A phenylalanine closes the chain of the CRISPR-associated endoribonuclease Cas2 from Lawsonella, at the tip of a tail rich in prolines and acidic residues. That tail and a helix bearing both basic and hydrophobic side chains make up most of the site considered here, and the binder is a 68-residue miniprotein with three helices. All structures and all shifts in binding described below come from computation, and none has been checked by measurement.

Target sequence: MSEQKVWSLVMFDVPTKTKTQVRAYTQLHKELLYLGFTHLQHSVYARYVPFVEPIAGIYKCIKAMCPPGGDIRMILISDSQWGKQVRIFNEEEEKPEDPPEQLEIF

Starting binder: MRDIDINTIDGKIYQLSYLSVKKLSKKGLEKLERAGDKLIEYIKKNGVEDPEDLIDDIKFFVKIAKQN

Computed backbone of the complex, before any changes:
């Protein structure tokens, strides 16, 4: 049985100016995490998919969550090509995030 | 990081969701957990619409942050 080892890469750009838009962003982020996607960087997620058949259902869920003015791109990348990716990361700029004080102030 | 109004409940939940996938120090994670607890208490005390959904979201993002 041949495996269809792929990575699903999802990228989005959605508006976040209004309260409703912020809520839609939060729900999209939550849904991607719930669906098993790993957050790679701002609005970029990936999930390993050993069999491609379930991906159509996953994409249907993501499509349903695209808010007005949103732009979502979804692509399948072979596991072989995913393994050849080049990541350039400057470690000197990595500091642990510190939650802002305003998060606790009502 | 964004132009999100963190003074609103939705803005605070957005910030929790953002931080849930970031590298946090031990103190940063403790601050995140405390912020989540305070936000849940605020929601319970102030009669917001559909509080259970908001509380579930907050708990989800705190759980994600703790798994990092």
């Amino acid at each position: 049985m041949s495996e269809q080892k792929v990575w699903s890469l999802v990228m989005f750009d959605v508006p976040t100016k209004t309260k409703t838009q912020v809520r839609a962003y939060t729900q999209l982020h939550k849904e991607l995490l719930y669906l098993g996607f790993t957050h790679l960087q701002h609005s970029v997620y990936a999930r390993y998919v050993p069999f491609v058949e379930p991906i159509a259902g996953i994409y249907k869920c993501i499509k349903a969550m695209c808010p007005p003015g949103g732009d979502i791109r979804m692509i399948l990348i072979s596991d072989s090509q995913w393994g050849k990716q080049v990541r350039i990361f400057n470690e000197e700029e990595e500091k642990p995030e510190d939650p802002p004080e305003q998060l606790e102030i009502f | 990081m964004r132009d999100i109004d963190i003074n609103t409940i939705d803005g605070k939940i957005y910030q929790l969701s953002y931080l849930s996938v970031k590298k946090l120090s031990k103190k940063g994670l403790e601050k995140l957990e405390r912020a989540g607890d305070k936000l849940i208490e605020y929601i319970k005390k102030n009669g917001v619409e559909d509080p259970e959904d908001l509380i579930d979201d907050i708990k989800f993002f705190v759980k994600i942050a703790k798994q990092n």

At the outset, the binder's first helix touches both the target's helix and its tail. The second lies along the tail, and the third rests on the target's helix. Each step applies one or more swaps to the incumbent, the best design so far, which gives way only to a variant predicted to bind better.

The first step is K31R, in the binder's second helix, where the lysine lies against target P99. The variant shows essentially unchanged predicted binding, and the incumbent stays. Arginine keeps the proline contact and adds a hydrogen bond to its backbone, while binder D57 loses its packing on target K30. Either long, basic side chain seems to serve here.

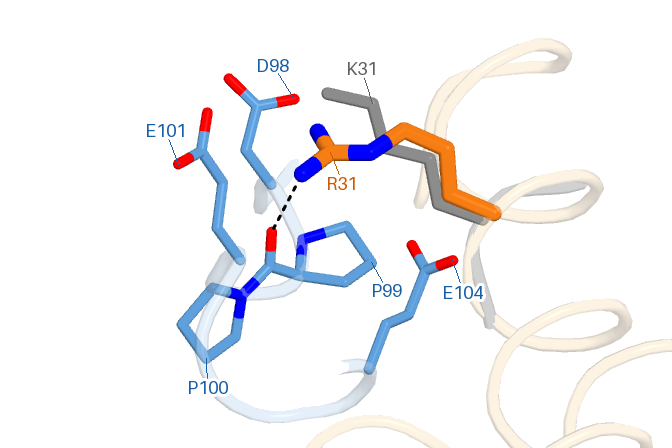
Binder swap K31R beside target P99, P100 and E104, with the old side chain gray, the new one orange and target residues blue. Dashes in these pictures mark polar contacts in a single prediction; some don't hold up in repeat predictions, and the text doesn't count them.

F61W enlarges a ring on the third helix that rests on target T26, H29 and K30. In the model, the swap appears to impair binding, and it is dropped. No reliable pose emerges, so the new contacts are unknown. The space along the target's helix may fit a phenyl ring more comfortably than the broader indole.

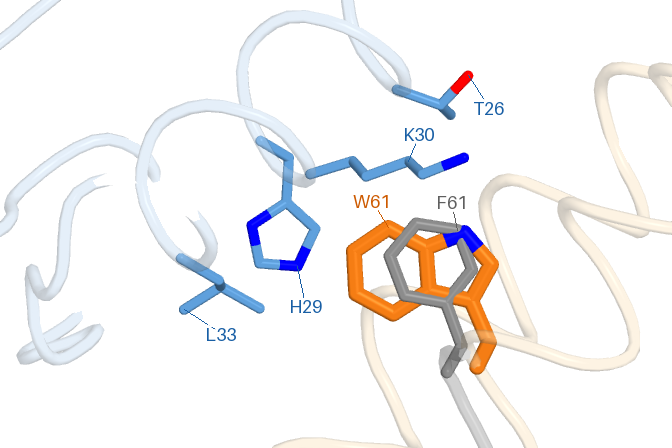
F61W with target T26, H29, K30 and L33.

A35D puts a charge in the second helix, where the alanine nestles against target L103 and E104. In terms of predicted binding, it leaves the binder on par with the incumbent, which is retained. The aspartate only grazes target P99 and L103. Binder R2 gains a salt bridge to target D13, while binder K12 loses its hydrogen bond to the backbone of target I105. These and other scattered changes may roughly cancel.

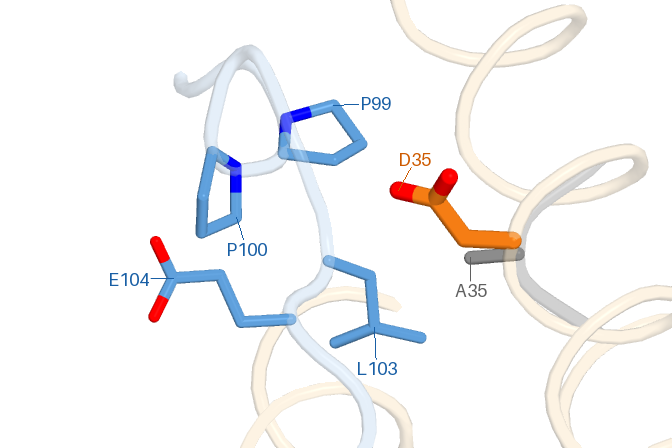
A35D near target P99, P100, L103 and E104.

D10F, S17Q and S20G arrive together in the first helix. The aspartate lies against target K19, the backbone of S17 hydrogen-bonds to target H29, and S20 brushes target H29 and L33. For this variant, the predicted strength of binding shrinks sharply, and it is discarded without a dependable pose. Glutamine could crowd the close approach to the histidine, or glycine could loosen the helix, but the three effects cannot be separated.

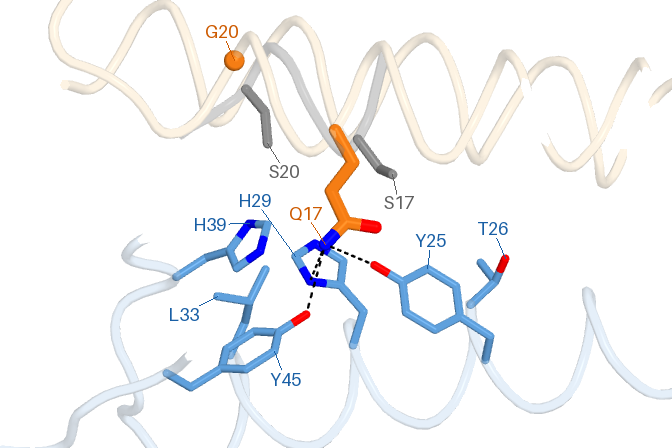
S17Q and S20G near target Y25, H29, L33 and H39.

Y18E replaces a first-helix tyrosine that both packs against and hydrogen-bonds to target E97. Versus the incumbent, it is predicted to bind better, and it takes over. The glutamate has a different partner, forming a hydrogen bond with target Y25. Binder L32 now reaches target P99 and binder F61 reaches target L33, although binder Q15 slips off the tail. A carboxylate is a good acceptor for a tyrosine hydroxyl, and this pairing may let the binder settle more favorably on the target's helix.

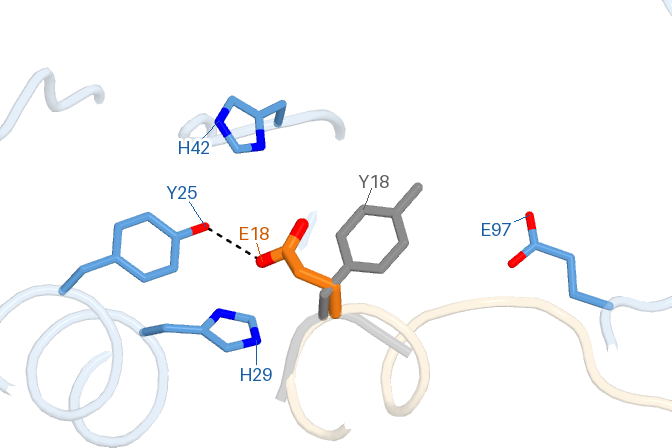
Y18E among target Y25, H29, H42 and E97.

L19I alters the neighboring leucine, which contacts target P99. The variant shows about the same computed binding and is not kept. Isoleucine meets target P100 instead, while binder K12 loses its bond to target I105 and binder K38 its salt bridge to target E104. The adjacent prolines apparently offer enough nonpolar surface for either isomer.

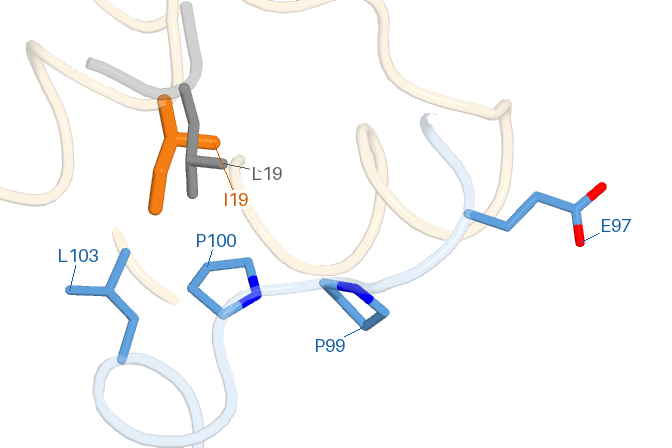
L19I beside target E97, P99, P100 and L103.

The next step combines K12F, K31E and L54V, one swap in each helix. K12 donates hydrogen bonds to the backbone of target Q102 and I105 and lies against target L103 and F106. K31 rests on target P99, and L54 just reaches target R23. As modeled, the set appears to impair binding severely, and the incumbent stands. No trustworthy pose results. Phenylalanine has no side-chain donor for the tail's backbone, and glutamate brings negative charge toward an acidic stretch, so either could contribute.

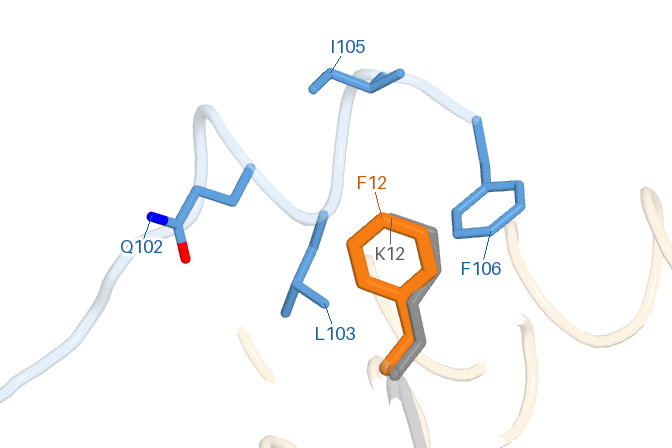
K12F with target Q102, L103, I105 and F106.

F61E returns to the third-helix ring, which now covers target T26, H29, K30 and L33. The swap presumably makes the binder far inferior to the incumbent, and it is rejected. The model cannot place the variant with confidence. Glutamate might in principle pair with the target's lysine, but it gives up a broad nonpolar face and would be costly to bury. Together with the tryptophan result, this suggests a position sensitive to both size and polarity.

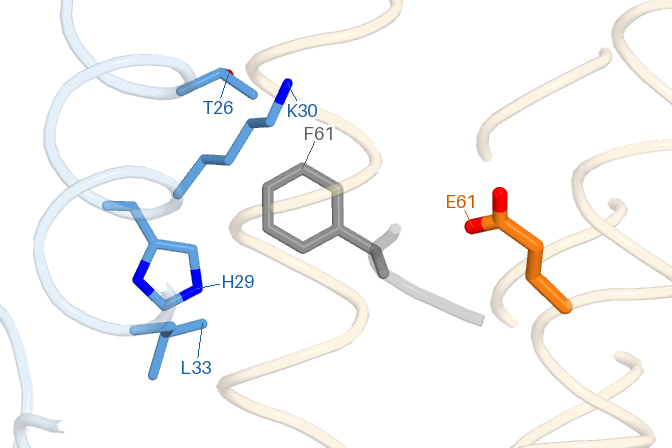
F61E laid onto the earlier design's pose, with target T26, H29, K30 and L33.

L16A, S20N, L32V and L39I come as a group. In the first helix, L16 and S20 lightly touch target L103 and H29, respectively. In the second, L32 sits on target P99 and L39 on target F106. Predicted binding strength falls steeply, and the group is set aside with no clear pose. Shortening or reshaping three leucines at once may disturb both the binder's own packing and the surface that receives the tail, though no single swap can be blamed.

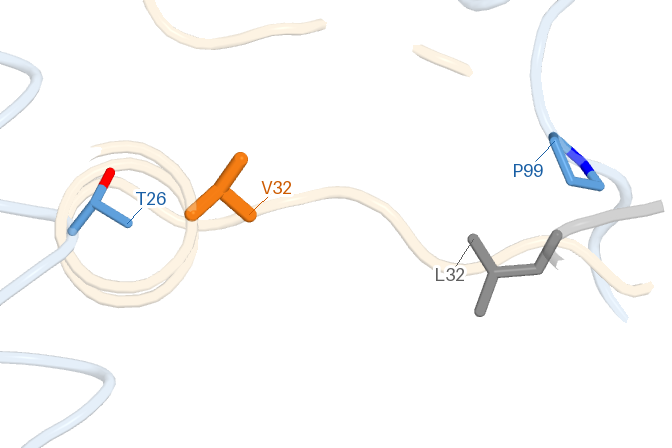
L32V laid onto the earlier design's pose, with target T26 and P99.

I4V trims a residue in the binder's opening loop that touches target T16 and V22. Compared with the incumbent, the variant binds better in the prediction and replaces it. Valine keeps the contact with V22 and lets go of T16, and binder K38 loses its salt bridge to target E104. A smaller branched side chain evidently suffices here, but the contacts do not explain the gain.

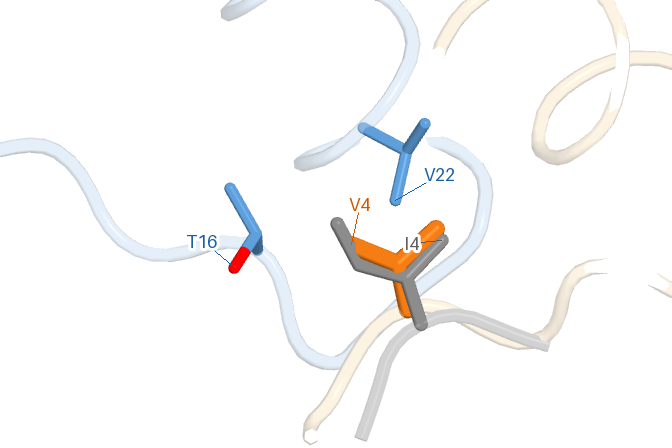
I4V beside target T16 and V22.

I6Q, G11F and L39F follow. I6, in the opening loop, contacts target Q102, G11 in the first helix skims target V22, and L39 supports target F106. The variant shows greatly reduced predicted binding and goes no further. The glutamine now meets target K19, and neither new phenylalanine holds a steady contact. Binder V4 also leaves target V22, and binder K22 leaves target E97. The added bulk may push the partners out of register.

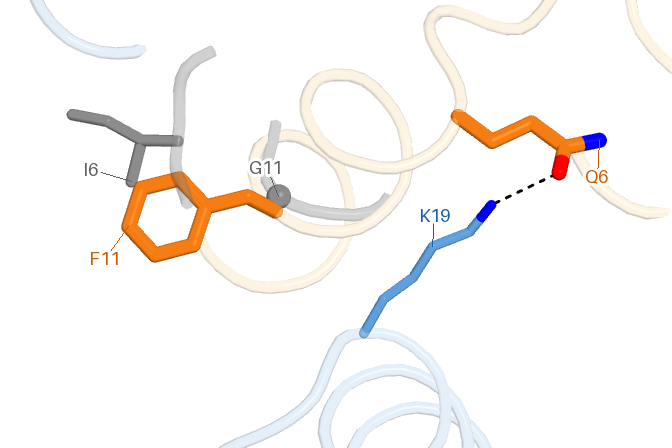
I6Q and G11F near target K19, with the old binder laid onto the new pose.

L16I, E18D and A35R are made together. L16 grazes target L103, E18 hydrogen-bonds to target Y25 and H42, and A35 presses on target L103. The modeled combination appears to weaken binding greatly, so the incumbent remains. There is no convincing pose to inspect. Aspartate may be too short to reach the glutamate's partners, and arginine may be too large for the space beside the target's leucine, but neither is tested alone.

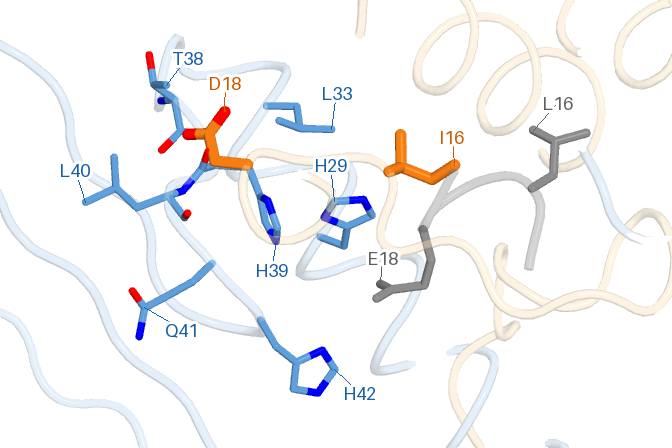
E18D and L16I laid onto the earlier design's pose, with target H29, H39 and H42 among the residues drawn.

A35G removes the methyl group with which the second helix touches target L103. In predicted binding, it leaves the binder far below the incumbent, and the alanine is kept. The variant finds no settled pose. Since aspartate was tolerated here in an earlier design, the position does not seem to demand a nonpolar residue. Glycine more likely costs helix stability and leaves a gap beside the leucine.

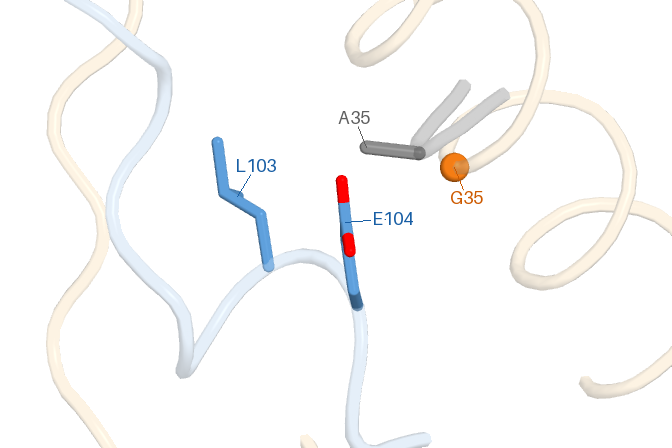
A35G laid onto the earlier design's pose, with target L103 and E104.

I9V shortens a first-helix residue that has no lasting contact with the target. The computed strength of binding persists, and the incumbent is unchanged. Valine just brushes target F106, and binder D10 and D50 form salt bridges with target R23. These additions bring no clear benefit, perhaps because exposed charges are already well served by water.

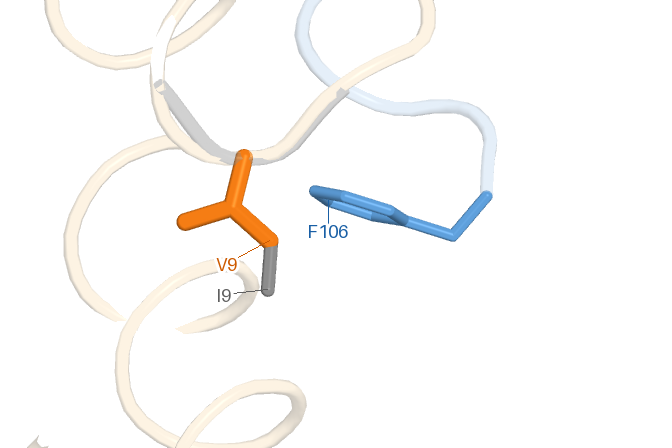
I9V near target F106.

D3Q neutralizes an aspartate in the opening loop that makes only glancing contact with target T16 and K17. Versus the incumbent, it is predicted to bind far worse, and it is dropped. No credible pose is found, and such faint contacts do not account for so large a loss. The charge may attract the nearby target lysines or help organize the binder's own loop.

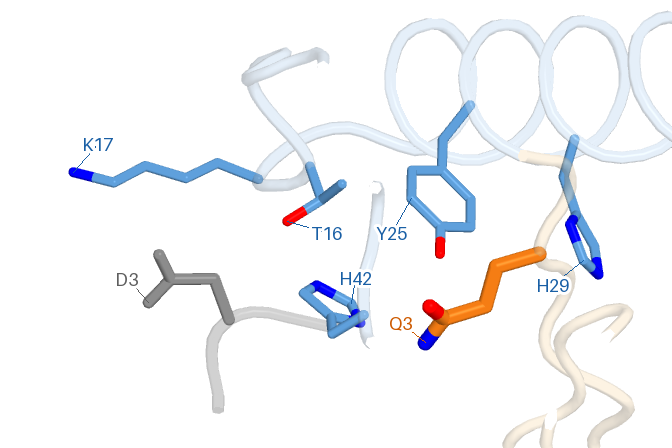
D3Q laid onto the earlier design's pose, with target T16, K17, Y25, H29 and H42.

D10E, E18I, V21N and L54K make up the next step. D10 contacts target K19, E18 bonds to target Y25 and H42, V21 fits against target H29, L33 and H39, and L54 touches target R23. The variant shows reduced binding in the model and is not adopted. E10 spreads across target K19, V22 and R23, and K54 stays on R23. I18 still touches Y25 but cannot make the hydrogen bonds, while N21 retains only H39, and binder I64 loses target L33. Placing a nonpolar group at a polar site, and the reverse, plausibly outweighs the added contact.

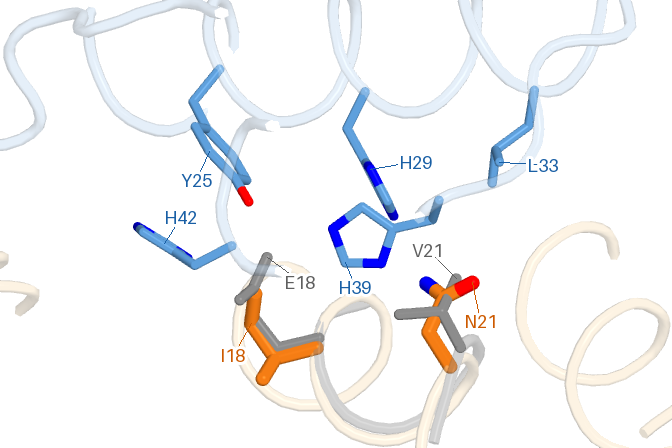
V21N and E18I with target Y25, H29, L33, H39 and H42.

D10G, Q15R, K22E and S25V span the first helix and the loop after it. D10 lies on target K19 and Q15 on target L103. K22 forms a salt bridge with target E97, and S25 touches target P96 and hydrogen-bonds to target D98. Modeled together, the swaps appear to impair binding heavily, and all are discarded. The pose is too uncertain to read. Reversing the lysine's charge and removing the serine's hydroxyl would both be expected to suit the acidic tail poorly, though their shares are unknown.

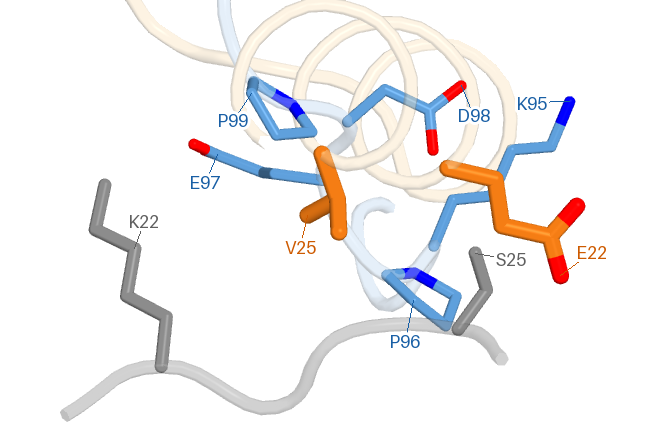
S25V and K22E laid onto the earlier design's pose, with target K95, P96, E97, D98 and P99.

M1N, D10Y and Q15L change the binder's first residue, which grazes target H42, and the first-helix residues facing target K19 and L103. The set presumably makes the binder superior to the incumbent, and it is carried forward. N1 has no steady partner, Y10 lies against target K19 and R23, and L15 covers target P100 as well as L103. Binder K38 regains its salt bridge to target E104, while binder K22 loses its own to target E97. A ring can rest on the long stems of basic side chains, and leucine suits the tail's nonpolar patch, but the credit belongs to the group.

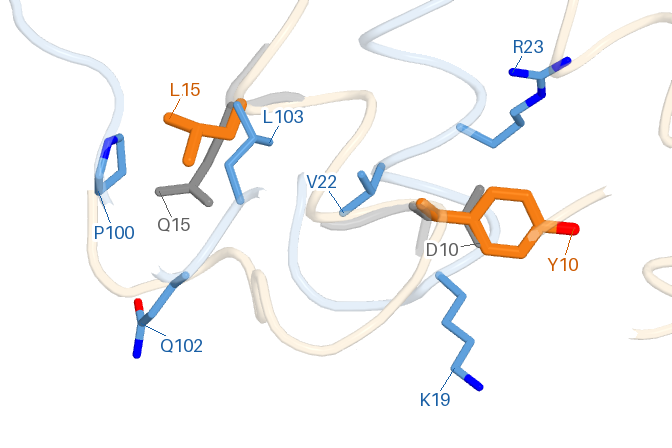
D10Y and Q15L with target K19, V22, R23, P100, Q102 and L103.

I6L, K12Q, S17G and E30K are then applied. I6 touches target Q102, K12 bonds to the backbone of target Q102 and I105, and the backbone of S17 bonds to target H29. E30, in the second helix, has no steady contact. For this variant, the predicted strength of binding grows, and it becomes the incumbent. L6 and G17 preserve the old contacts, and binder K30 remains free of the target. Q12 hydrogen-bonds to the backbone of target Q102 and E104 and packs against target I105 and F106. Binder N7 also reaches target I105, and binder L19 moves from target P99 to P100 and L103. An amide can both donate and accept hydrogen bonds, which may suit the exposed backbone, although no swap is isolated.

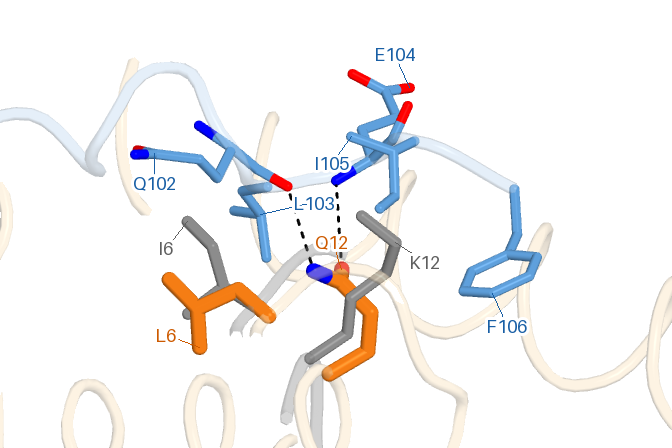
K12Q and I6L along target Q102, L103, E104, I105 and F106.

This design is the best overall, with a confidently modeled interface and far better predicted binding than the start. It carries M1N, I4V, I6L, D10Y, K12Q, Q15L, S17G, Y18E and E30K.

Final binder: NRDVDLNTIYGQIYLLGELSVKKLSKKGLKKLERAGDKLIEYIKKNGVEDPEDLIDDIKFFVKIAKQN

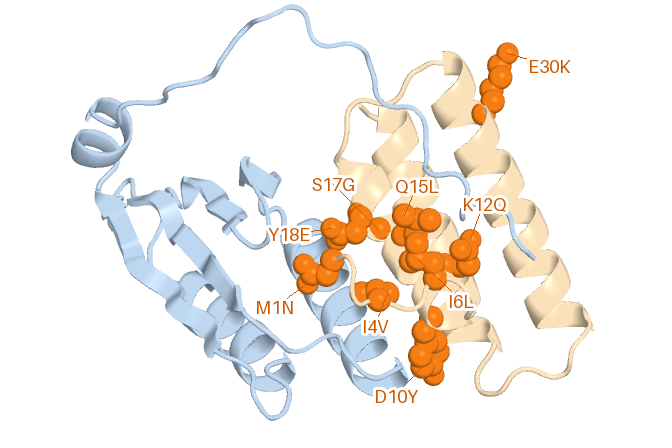
The final complex, with the target pale blue, the binder pale orange and side chains that differ from the start shown as orange spheres.

The predictions favor a binder that holds the target's helix and tail together. On the helix side, they favor phenylalanine at binder position 61 against target T26, H29 and K30, flanked by binder F60 and a compact nonpolar residue at 21 on target L33. Glutamate at binder 18 supplies an acceptor for target Y25, and valine at 4 meets target V22. The best design also has a small residue at 17 beside target H29 and tyrosine at 10 across target K19 and R23, both introduced alongside other swaps.

Along the tail, the favored design sets aliphatic side chains at binder 15, 19 and 35 against target P100 and L103, and binder L39 and Y42 against the terminal F106. A hydrogen-bonding side chain at binder 12 engages the tail's backbone. Binder K22, R34 and K38 complement target E97 and E104, and binder S25 bonds to target D98.

The clearest things to avoid, judging from single swaps, are tryptophan or glutamate at binder 61, glycine at 35 and glutamine in place of the aspartate at 3. With less certainty, since they were tried only in groups, the predictions also disfavor acidic residues at binder 22 and 31, a polar residue at 21, and the loss of hydrogen-bonding reach at 12 or 18.